User: The target is an NAD(P)-binding protein from Leotiomycetes: MASRKLILTISASLHLAGHPISSILSKQWSLAPPELSSRFENIGYQVDPTDPNTVSGLRKVIKERQWDGIIFGWCIRGHVEFTELFEKLVQVAFKELIKNRNGRVEGNEVKVMFCEGPGGLVKAVARNFPGGL

The starting nanobody, numbered sequentially along its chain, is: QVQLQESGGGSVQAGGSLTLSCAASGYPFSHLTLGWFRQAPGKENEGVAAIGSLESYTTYADSVKGRFTISRDNAKDTVYLRMNSLKPEDTAIYYCASMFGLPLDEEFAAYWGQGTQVTVSS

Here is the predicted structure of the unmutated complex.
């Protein structure tokens, strides 16, 4: 079986809407065509805006795996009150991705992605990883 | 699980006022972004207003600006929609929702209440 691409989705969905990101991901990918969903493993990082360690927690998660893509979810980007938190999350993610590029094969760079809402998660992945039917 | 219960609906004459309440349970209320949607007979669902965890961050549909006010009381785990200068076209079932953000699109609603009827007669 071909290796699956590993995608990290960063979201504050539990804190803001009471809805765990893992449940959103499970539902959205279950609606995707099997030929698409079989190519990806999409793991969520649950941002908690009230936790002073939430940014360092993201850094740890990024360092633990070789990610093929990162999605910044709408729950943080779409809330102006979290502008400074969003900036910190982006800075940490990019800093860790830059550190890890020395082991990357040419043409296999980490894709940084955004979605406009829950229904955009699969589409964001599809447009950044073309090649399936 | 977030659970939402609306109340305060009813019948009122045009030009009147009503205040809707939505009690939330099952998750720390002070964290939630909450909003109101409505569906009139024969019409699509419409976002009305939303309020972030910081009360200064609110959004209103153009059709209700200046007439409706969304507010929250974190001590009572309740969000309110104060509706003034009501018009017959405000007649709808009003739904409370927990939200992924402030945009008044149904896609941003996560959990829904059961709805409360508002009827505005001329």
């Amino acid at each position: 079986m071909a290796s699956r691409k590993l995608i990290l989705t960063i979201s504050a969905s539990l804190h803001l809407a009471g809805h765990p990101i893992s449940s959103i991901l499970s539902k959205q990918w279950s609606l995707a065509p099997p030929e698409l969903s079989s190519r990806f493993e999409n793991i969520g990082y649950q941002v908690d805006p009230t936790d002073p360690n939430t940014v360092s927690g993201l850094r740890k998660v990024i360092k633990e795996r070789q990610w093929d893509g990162i999605i910044f979810g709408w729950c943080i980007r779409g809330h102006v009150e979290f502008t400074e938190l969003f900036e910190k999350l982006v800075q940490v993610a990019f800093k860790e991705l830059i550190k890890n590029r020395n082991g990357r094969v040419e043409g296999n760079e980490v894709k940084v992605m955004f979605c406009e809402g829950p229904g955009g998660l699969v589409k964001a992945v599809a447009r950044n990883f073309p090649g399936g039917l | 699980q977030v659970q939402l219960q609306e109340s305060g609906g009813g019948s009122v004459q045009a030009g009147g006022s009503l205040t809707l309440s939505c009690a939330a349970s099952g998750y720390p209320f002070s964290h939630l972004t909450l909003g109101w949607f409505r569906q009139a007979p024969g019409k699509e669902n419409e976002g009305v207003a939303a309020i972030g965890s910081l009360e200064s961050y609110t959004t209103y549909a153009d059709s209700v600006k200046g007439r409706f006010t969304i507010s929250r009381d974190n001590a009572k785990d309740t969000v309110y929609l104060r509706m003034n200068s009501l018009k017959p076209e405000d007649t709808a079932i009003y739904y409370c929702a927990s939200m992924f953000g402030l945009p008044l699109d149904e896609e941003f609603a996560a959990y829904w209440g059961q709805g409360t009827q508002v009827t505005v007669s001329s």

Reply: All structures and effects on binding here are computed predictions, not measurements.

User: Does L32V strengthen or weaken the complex with the target?

Reply: It is predicted to weaken it. Leu32 in the binder's CDR1 rests against target Ala17. Valine is shorter and may fit there less well, but this candidate has no reliable pose to inspect. Leucine stays.

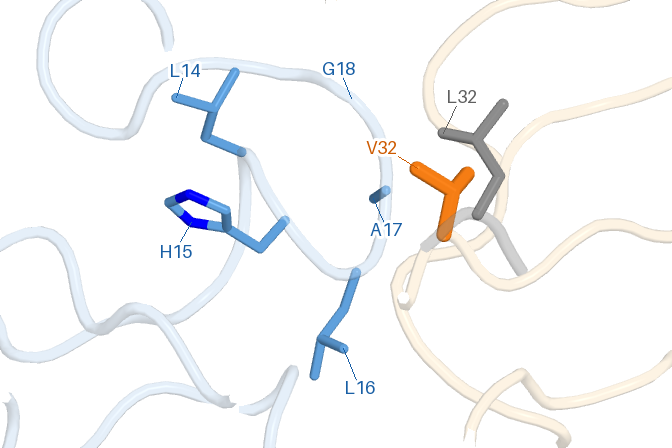
L32V beside target Leu14 through Gly18, with the old side chain gray, the new one orange and target residues blue. These views use one predicted model apiece and draw its polar contacts as dashes; a bond that most other predictions lack is treated as absent in the text.

User: Does the L102N variant weaken or strengthen the association?

Reply: It weakens the modelled association. Leu102 in CDR3 only grazes target His79, and with polar asparagine the binder cannot be placed with confidence. So faint a contact hardly explains the loss. The starting sequence remains the working design.

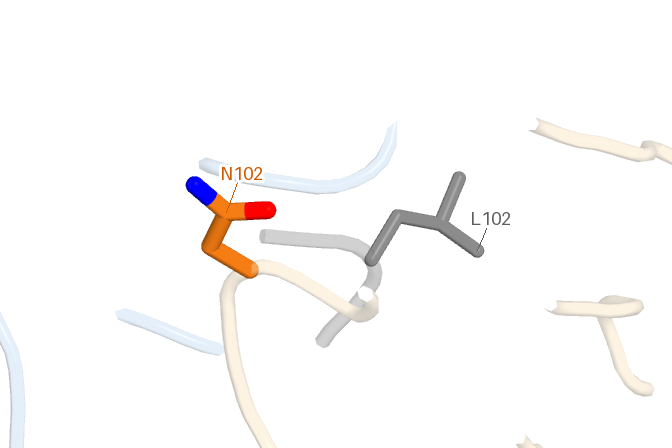
L102N, with no target residue near enough to draw.

User: Does Y27R+F108Y lose affinity for the target?

Reply: No, predicted affinity is about the same. Binder Tyr27 lies against target Leu14, His15 and Gly18, hydrogen-bonding to the backbone of the first two; arginine keeps only the packing on Leu14. Binder Tyr108 retains phenylalanine's contact with target Trp74 and adds packing and a backbone hydrogen bond at Glu116. Loss and gain may cancel, and neither substitution is kept.

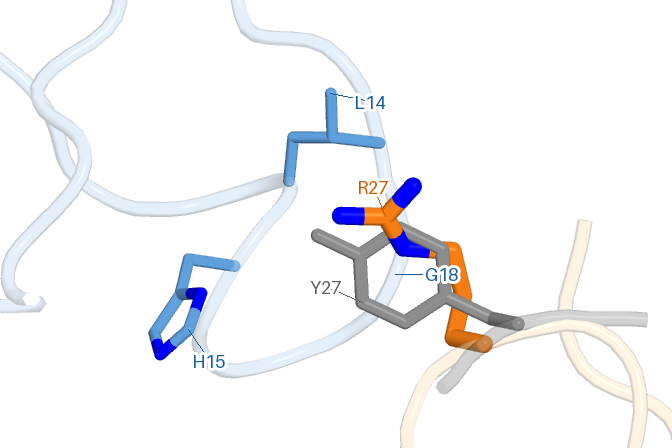
Y27R beside target Leu14, His15 and Gly18.

User: Consider G101R+Y111F. Does it raise, lower or preserve binding?

Reply: It raises predicted binding. In CDR3, Gly101 merely brushes target His79, whereas arginine lies along target Trp74 and Gly78 and hydrogen-bonds to the Glu116 backbone, despite the like charge of nearby Arg77. Binder Phe111 keeps tyrosine's contact with target His19 and adds Gly18.

Elsewhere in the binder, Leu102 gains a backbone hydrogen bond with target Gly78, Thr33 settles against target His79, and Phe108 leaves target Trp74. Arginine plausibly fills space that glycine leaves empty, though this candidate cannot separate the substitutions. Both enter the working design.

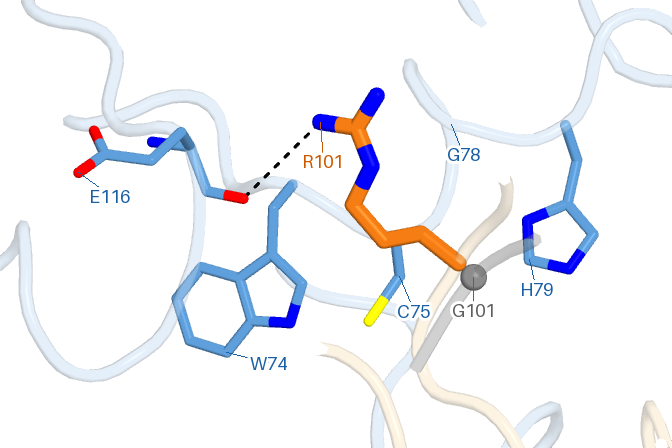
G101R among target Trp74, Gly78, His79 and Glu116.

User: Does S53W+F100I strengthen or weaken the complex?

Reply: It greatly weakens the predicted complex, leaving no dependable pose. Binder Phe100 sits in a largely hydrophobic pocket formed by target Ser13, Ala17, His19, Ile24, Trp74, Cys75 and Pro118, which isoleucine may underfill. Binder Ser53 skims target Leu16 and Phe82, where tryptophan may be too bulky. Either could be responsible, and both are dropped.

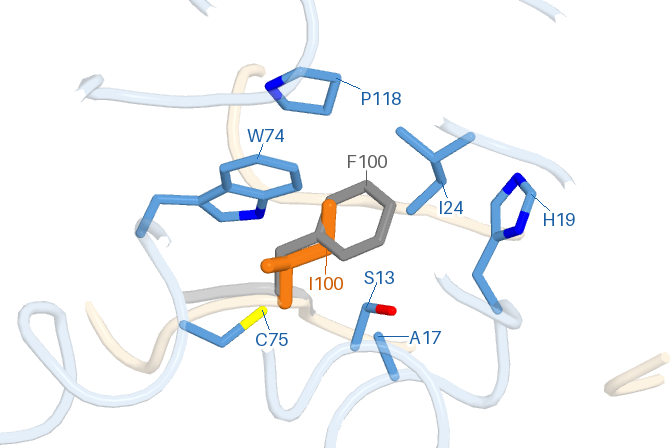
F100I laid onto the earlier pose, among target residues including Ile24, Trp74 and Pro118.

User: Does L32I+R101G weaken or strengthen the association?

Reply: It weakens it in the prediction. Binder Ile32 only grazes target Ala17, where leucine sits snugly, and Gly101 gives up arginine's contacts with target Trp74, Gly78 and Glu116. Binder Phe108 returns to Trp74, but Phe100 loses it and Tyr27 sheds some contacts. Both CDR1 and CDR3 seem to loosen, and the working design stands.

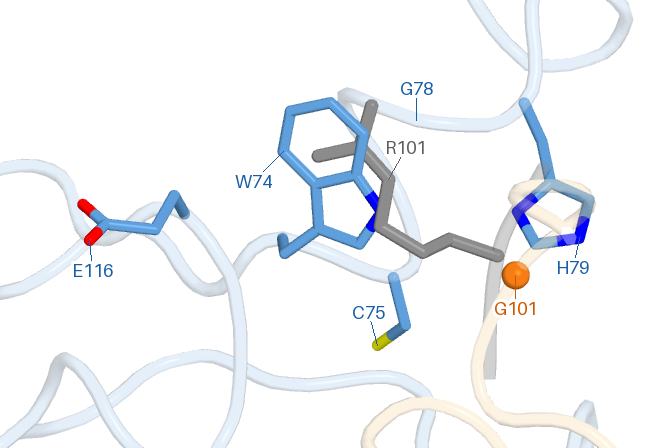
R101G beside target Trp74, Gly78, His79 and Glu116.

User: Does the H31T variant lose affinity?

Reply: No, it gains a great deal of predicted affinity. In the working design, His31 simply leans on target His15. Threonine keeps that contact and adds a hydrogen bond to the His15 backbone. Its short side chain probably puts a hydroxyl at a suitable distance to anchor CDR1. H31T is carried forward.

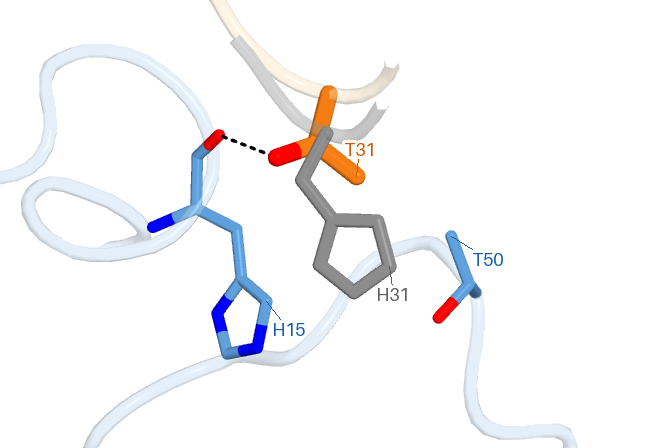
H31T beside target His15 and Thr50.

User: Consider D105P. Does it raise, lower or preserve binding?

Reply: It lowers computed binding. Neither residue at this CDR3 position makes lasting contact with the target, although binder Leu54 shifts from target Phe82 to Glu81. The contacts offer no clear cause; proline may restrict the loop's shape. Aspartate stays.

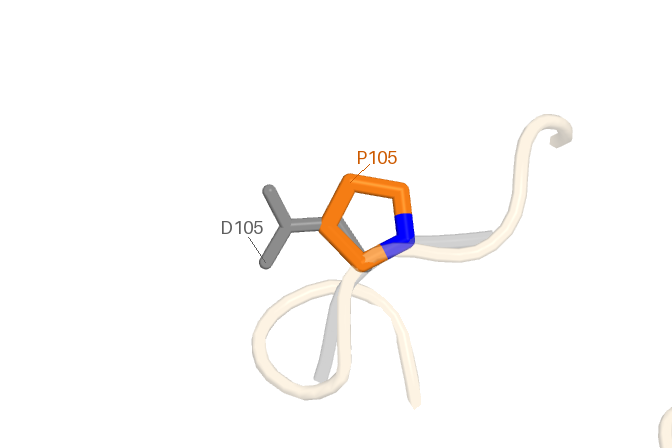
D105P, with no target residue within drawing range.

User: Does L32V strengthen or weaken the complex in the current working design?

Reply: It again weakens the predicted complex and is discarded. Binder Val32 touches target Leu16 as well as leucine's partner Ala17, so lost contacts do not explain it. Valine and isoleucine both branch next to the backbone, which may suit this site poorly.

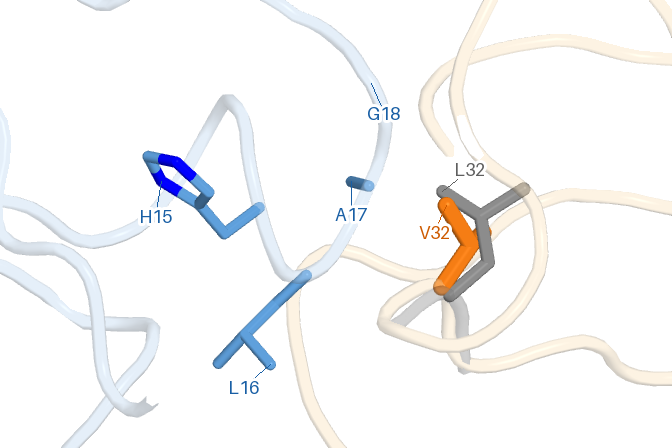
L32V beside target His15, Leu16, Ala17 and Gly18.

User: Does S98F weaken or strengthen the association?

Reply: It sharply weakens the modelled association, and no trustworthy pose emerges. Binder Ser98 tucks against target Ala17 and hydrogen-bonds to its backbone. Phenylalanine lacks the hydroxyl and probably crowds the spot, so serine stays.

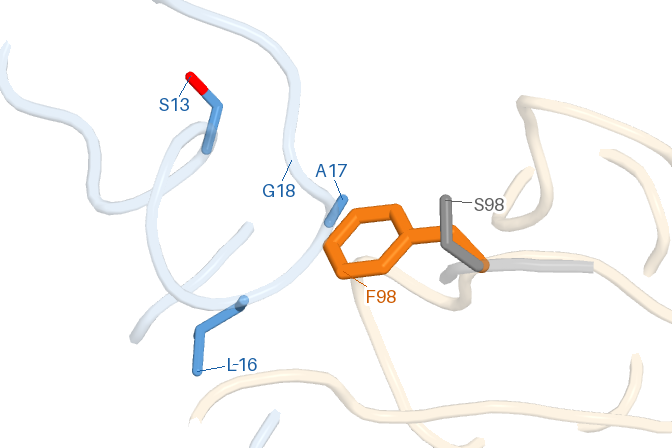
S98F laid onto the earlier pose, beside target Ser13, Leu16, Ala17 and Gly18.

User: Does R101G alone lose affinity?

Reply: Yes, much predicted affinity is lost. The binder's packing against target Trp74 and Gly78 gives way to a glancing touch on His79, and binder Phe108 returning to Trp74 does not compensate. This isolates Arg101 as an important contributor, and it is retained.

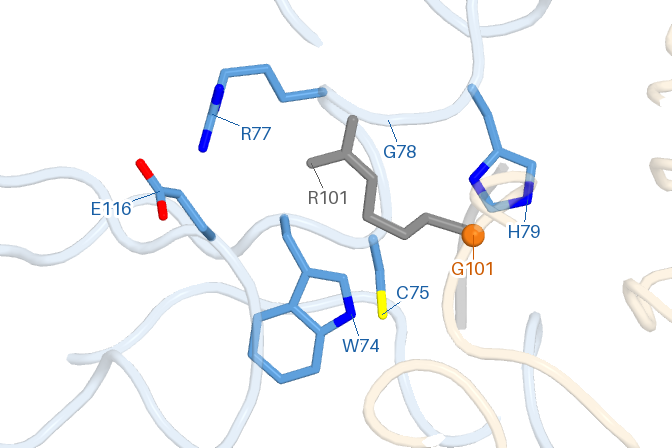
R101G beside target Trp74, Arg77, Gly78 and His79.

User: Consider T33L+F100Q. Does it raise, lower or preserve binding?

Reply: It lowers predicted binding severely, with no reliable placement. Binder Thr33 pairs backbone to backbone with target Leu16 and hydrogen-bonds to His79, a bond leucine's side chain cannot make. Glutamine puts a polar amide where binder Phe100 fills its pocket. Both could hurt, in unknown shares, and neither is kept.

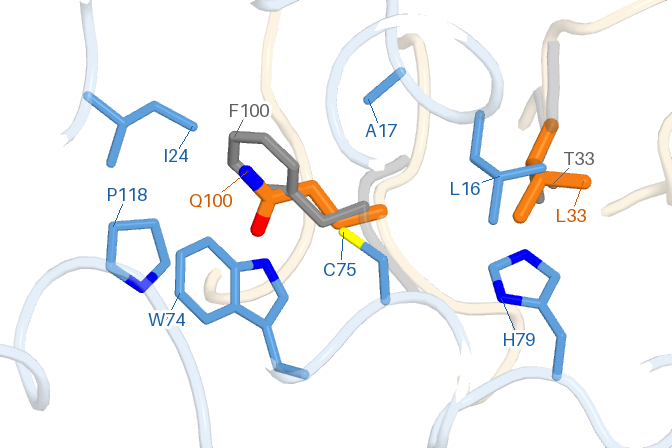
T33L+F100Q laid onto the earlier pose, near target Leu16, Ile24, Trp74 and His79.

User: Does R101F strengthen or weaken the complex?

Reply: It is predicted to weaken it greatly. Like arginine, binder Phe101 meets target Trp74 and Gly78, but binder Leu102 loses its backbone bond to Gly78, and Leu54 moves from target Phe82 to Glu81. A rigid ring may seat the loop less well than arginine's long, flexible chain. Arginine stays.

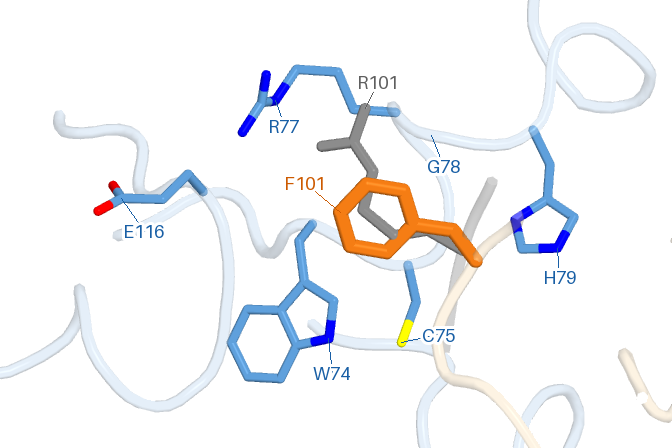
R101F beside target Trp74, Arg77, Gly78 and Glu116.

User: Does P103T weaken or strengthen the association?

Reply: It strengthens the computed association. Neither proline nor threonine here holds a steady contact with the target. However, binder Leu102 now nestles against target His79, and binder Arg101 is no longer close to the positive charge of target Arg77. Replacing proline may let CDR3 settle more comfortably. P103T joins the working design.

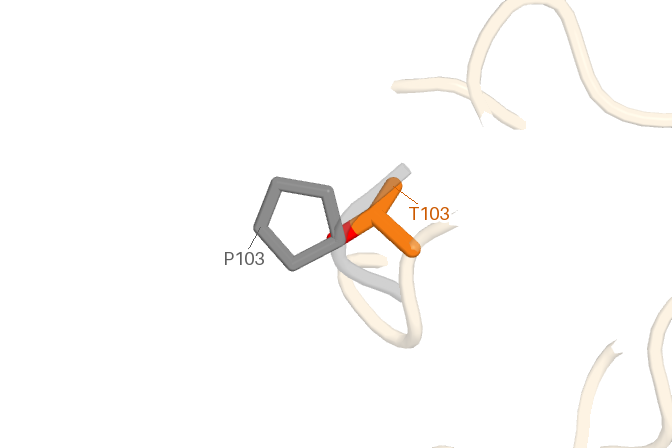
P103T, with no target residue close enough to show.

User: Does the E55R variant lose affinity?

Reply: No, predicted affinity is roughly preserved. Neither side chain at this CDR2 position engages the target steadily, which may be why reversing the charge matters little. Binder Thr33 gains packing against target His79, while binder Tyr27 loses a hydrogen bond to target His15. E55R is not adopted.

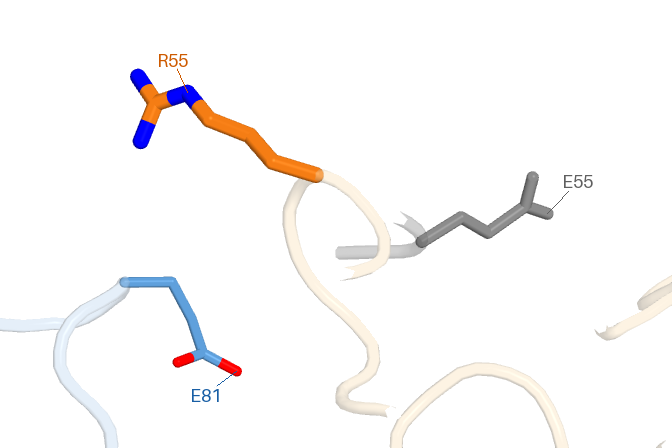
E55R near target Glu81, with the old binder laid onto the new pose.

User: Consider Y27Q+R101V. Does it raise, lower or preserve binding?

Reply: It lowers expected binding. Binder Gln27 keeps tyrosine's contacts with target Leu14 and Gly18 but loses both packing and hydrogen bonding at His15. Binder Val101 still reaches target Trp74 and Gly78, yet its neighbour Leu102 comes off target His79. Either substitution could account for the decline, and neither is kept.

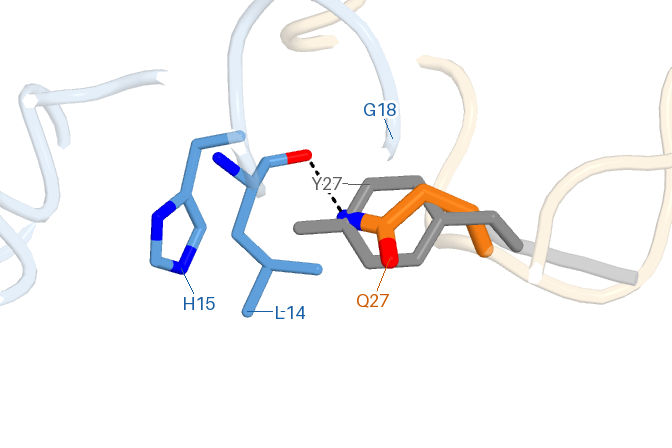
Y27Q beside target Leu14, His15 and Gly18.

User: Which design is best overall?

Reply: The one carrying H31T+G101R+P103T+Y111F, predicted to bind far better than the start: QVQLQESGGGSVQAGGSLTLSCAASGYPFSTLTLGWFRQAPGKENEGVAAIGSLESYTTYADSVKGRFTISRDNAKDTVYLRMNSLKPEDTAIYYCASMFRLTLDEEFAAFWGQGTQVTVSS

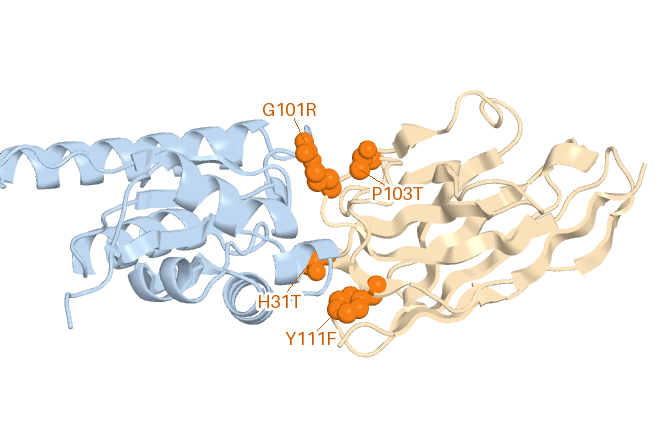
The final complex, with the target pale blue, the binder pale orange and the side chains of H31T+G101R+P103T+Y111F as orange spheres.

User: What does this target want from a binder?

Reply: The predictions favor hydrogen bonds to the target backbone from Leu14 to Ala17, supplied by the binder's aromatic Tyr27 and small, polar Thr31, Thr33 and Ser98, with Leu32 packed alongside. In CDR3, they favor an aromatic Phe100 in the hydrophobic pocket, a long, flexible Arg101 across target Trp74 and Gly78, and Leu102 against target Gly78 and His79. Binder Leu54, Tyr57, Phe108 and Phe111 add hydrophobic and aromatic packing around these.

They disfavor valine at binder position 32, bulk at 98, glycine or phenylalanine at 101, asparagine at 102, and proline at 103 or 105, even though those two positions lack steady target contact. Replacing Phe100 also looks risky, though that evidence comes only from paired substitutions.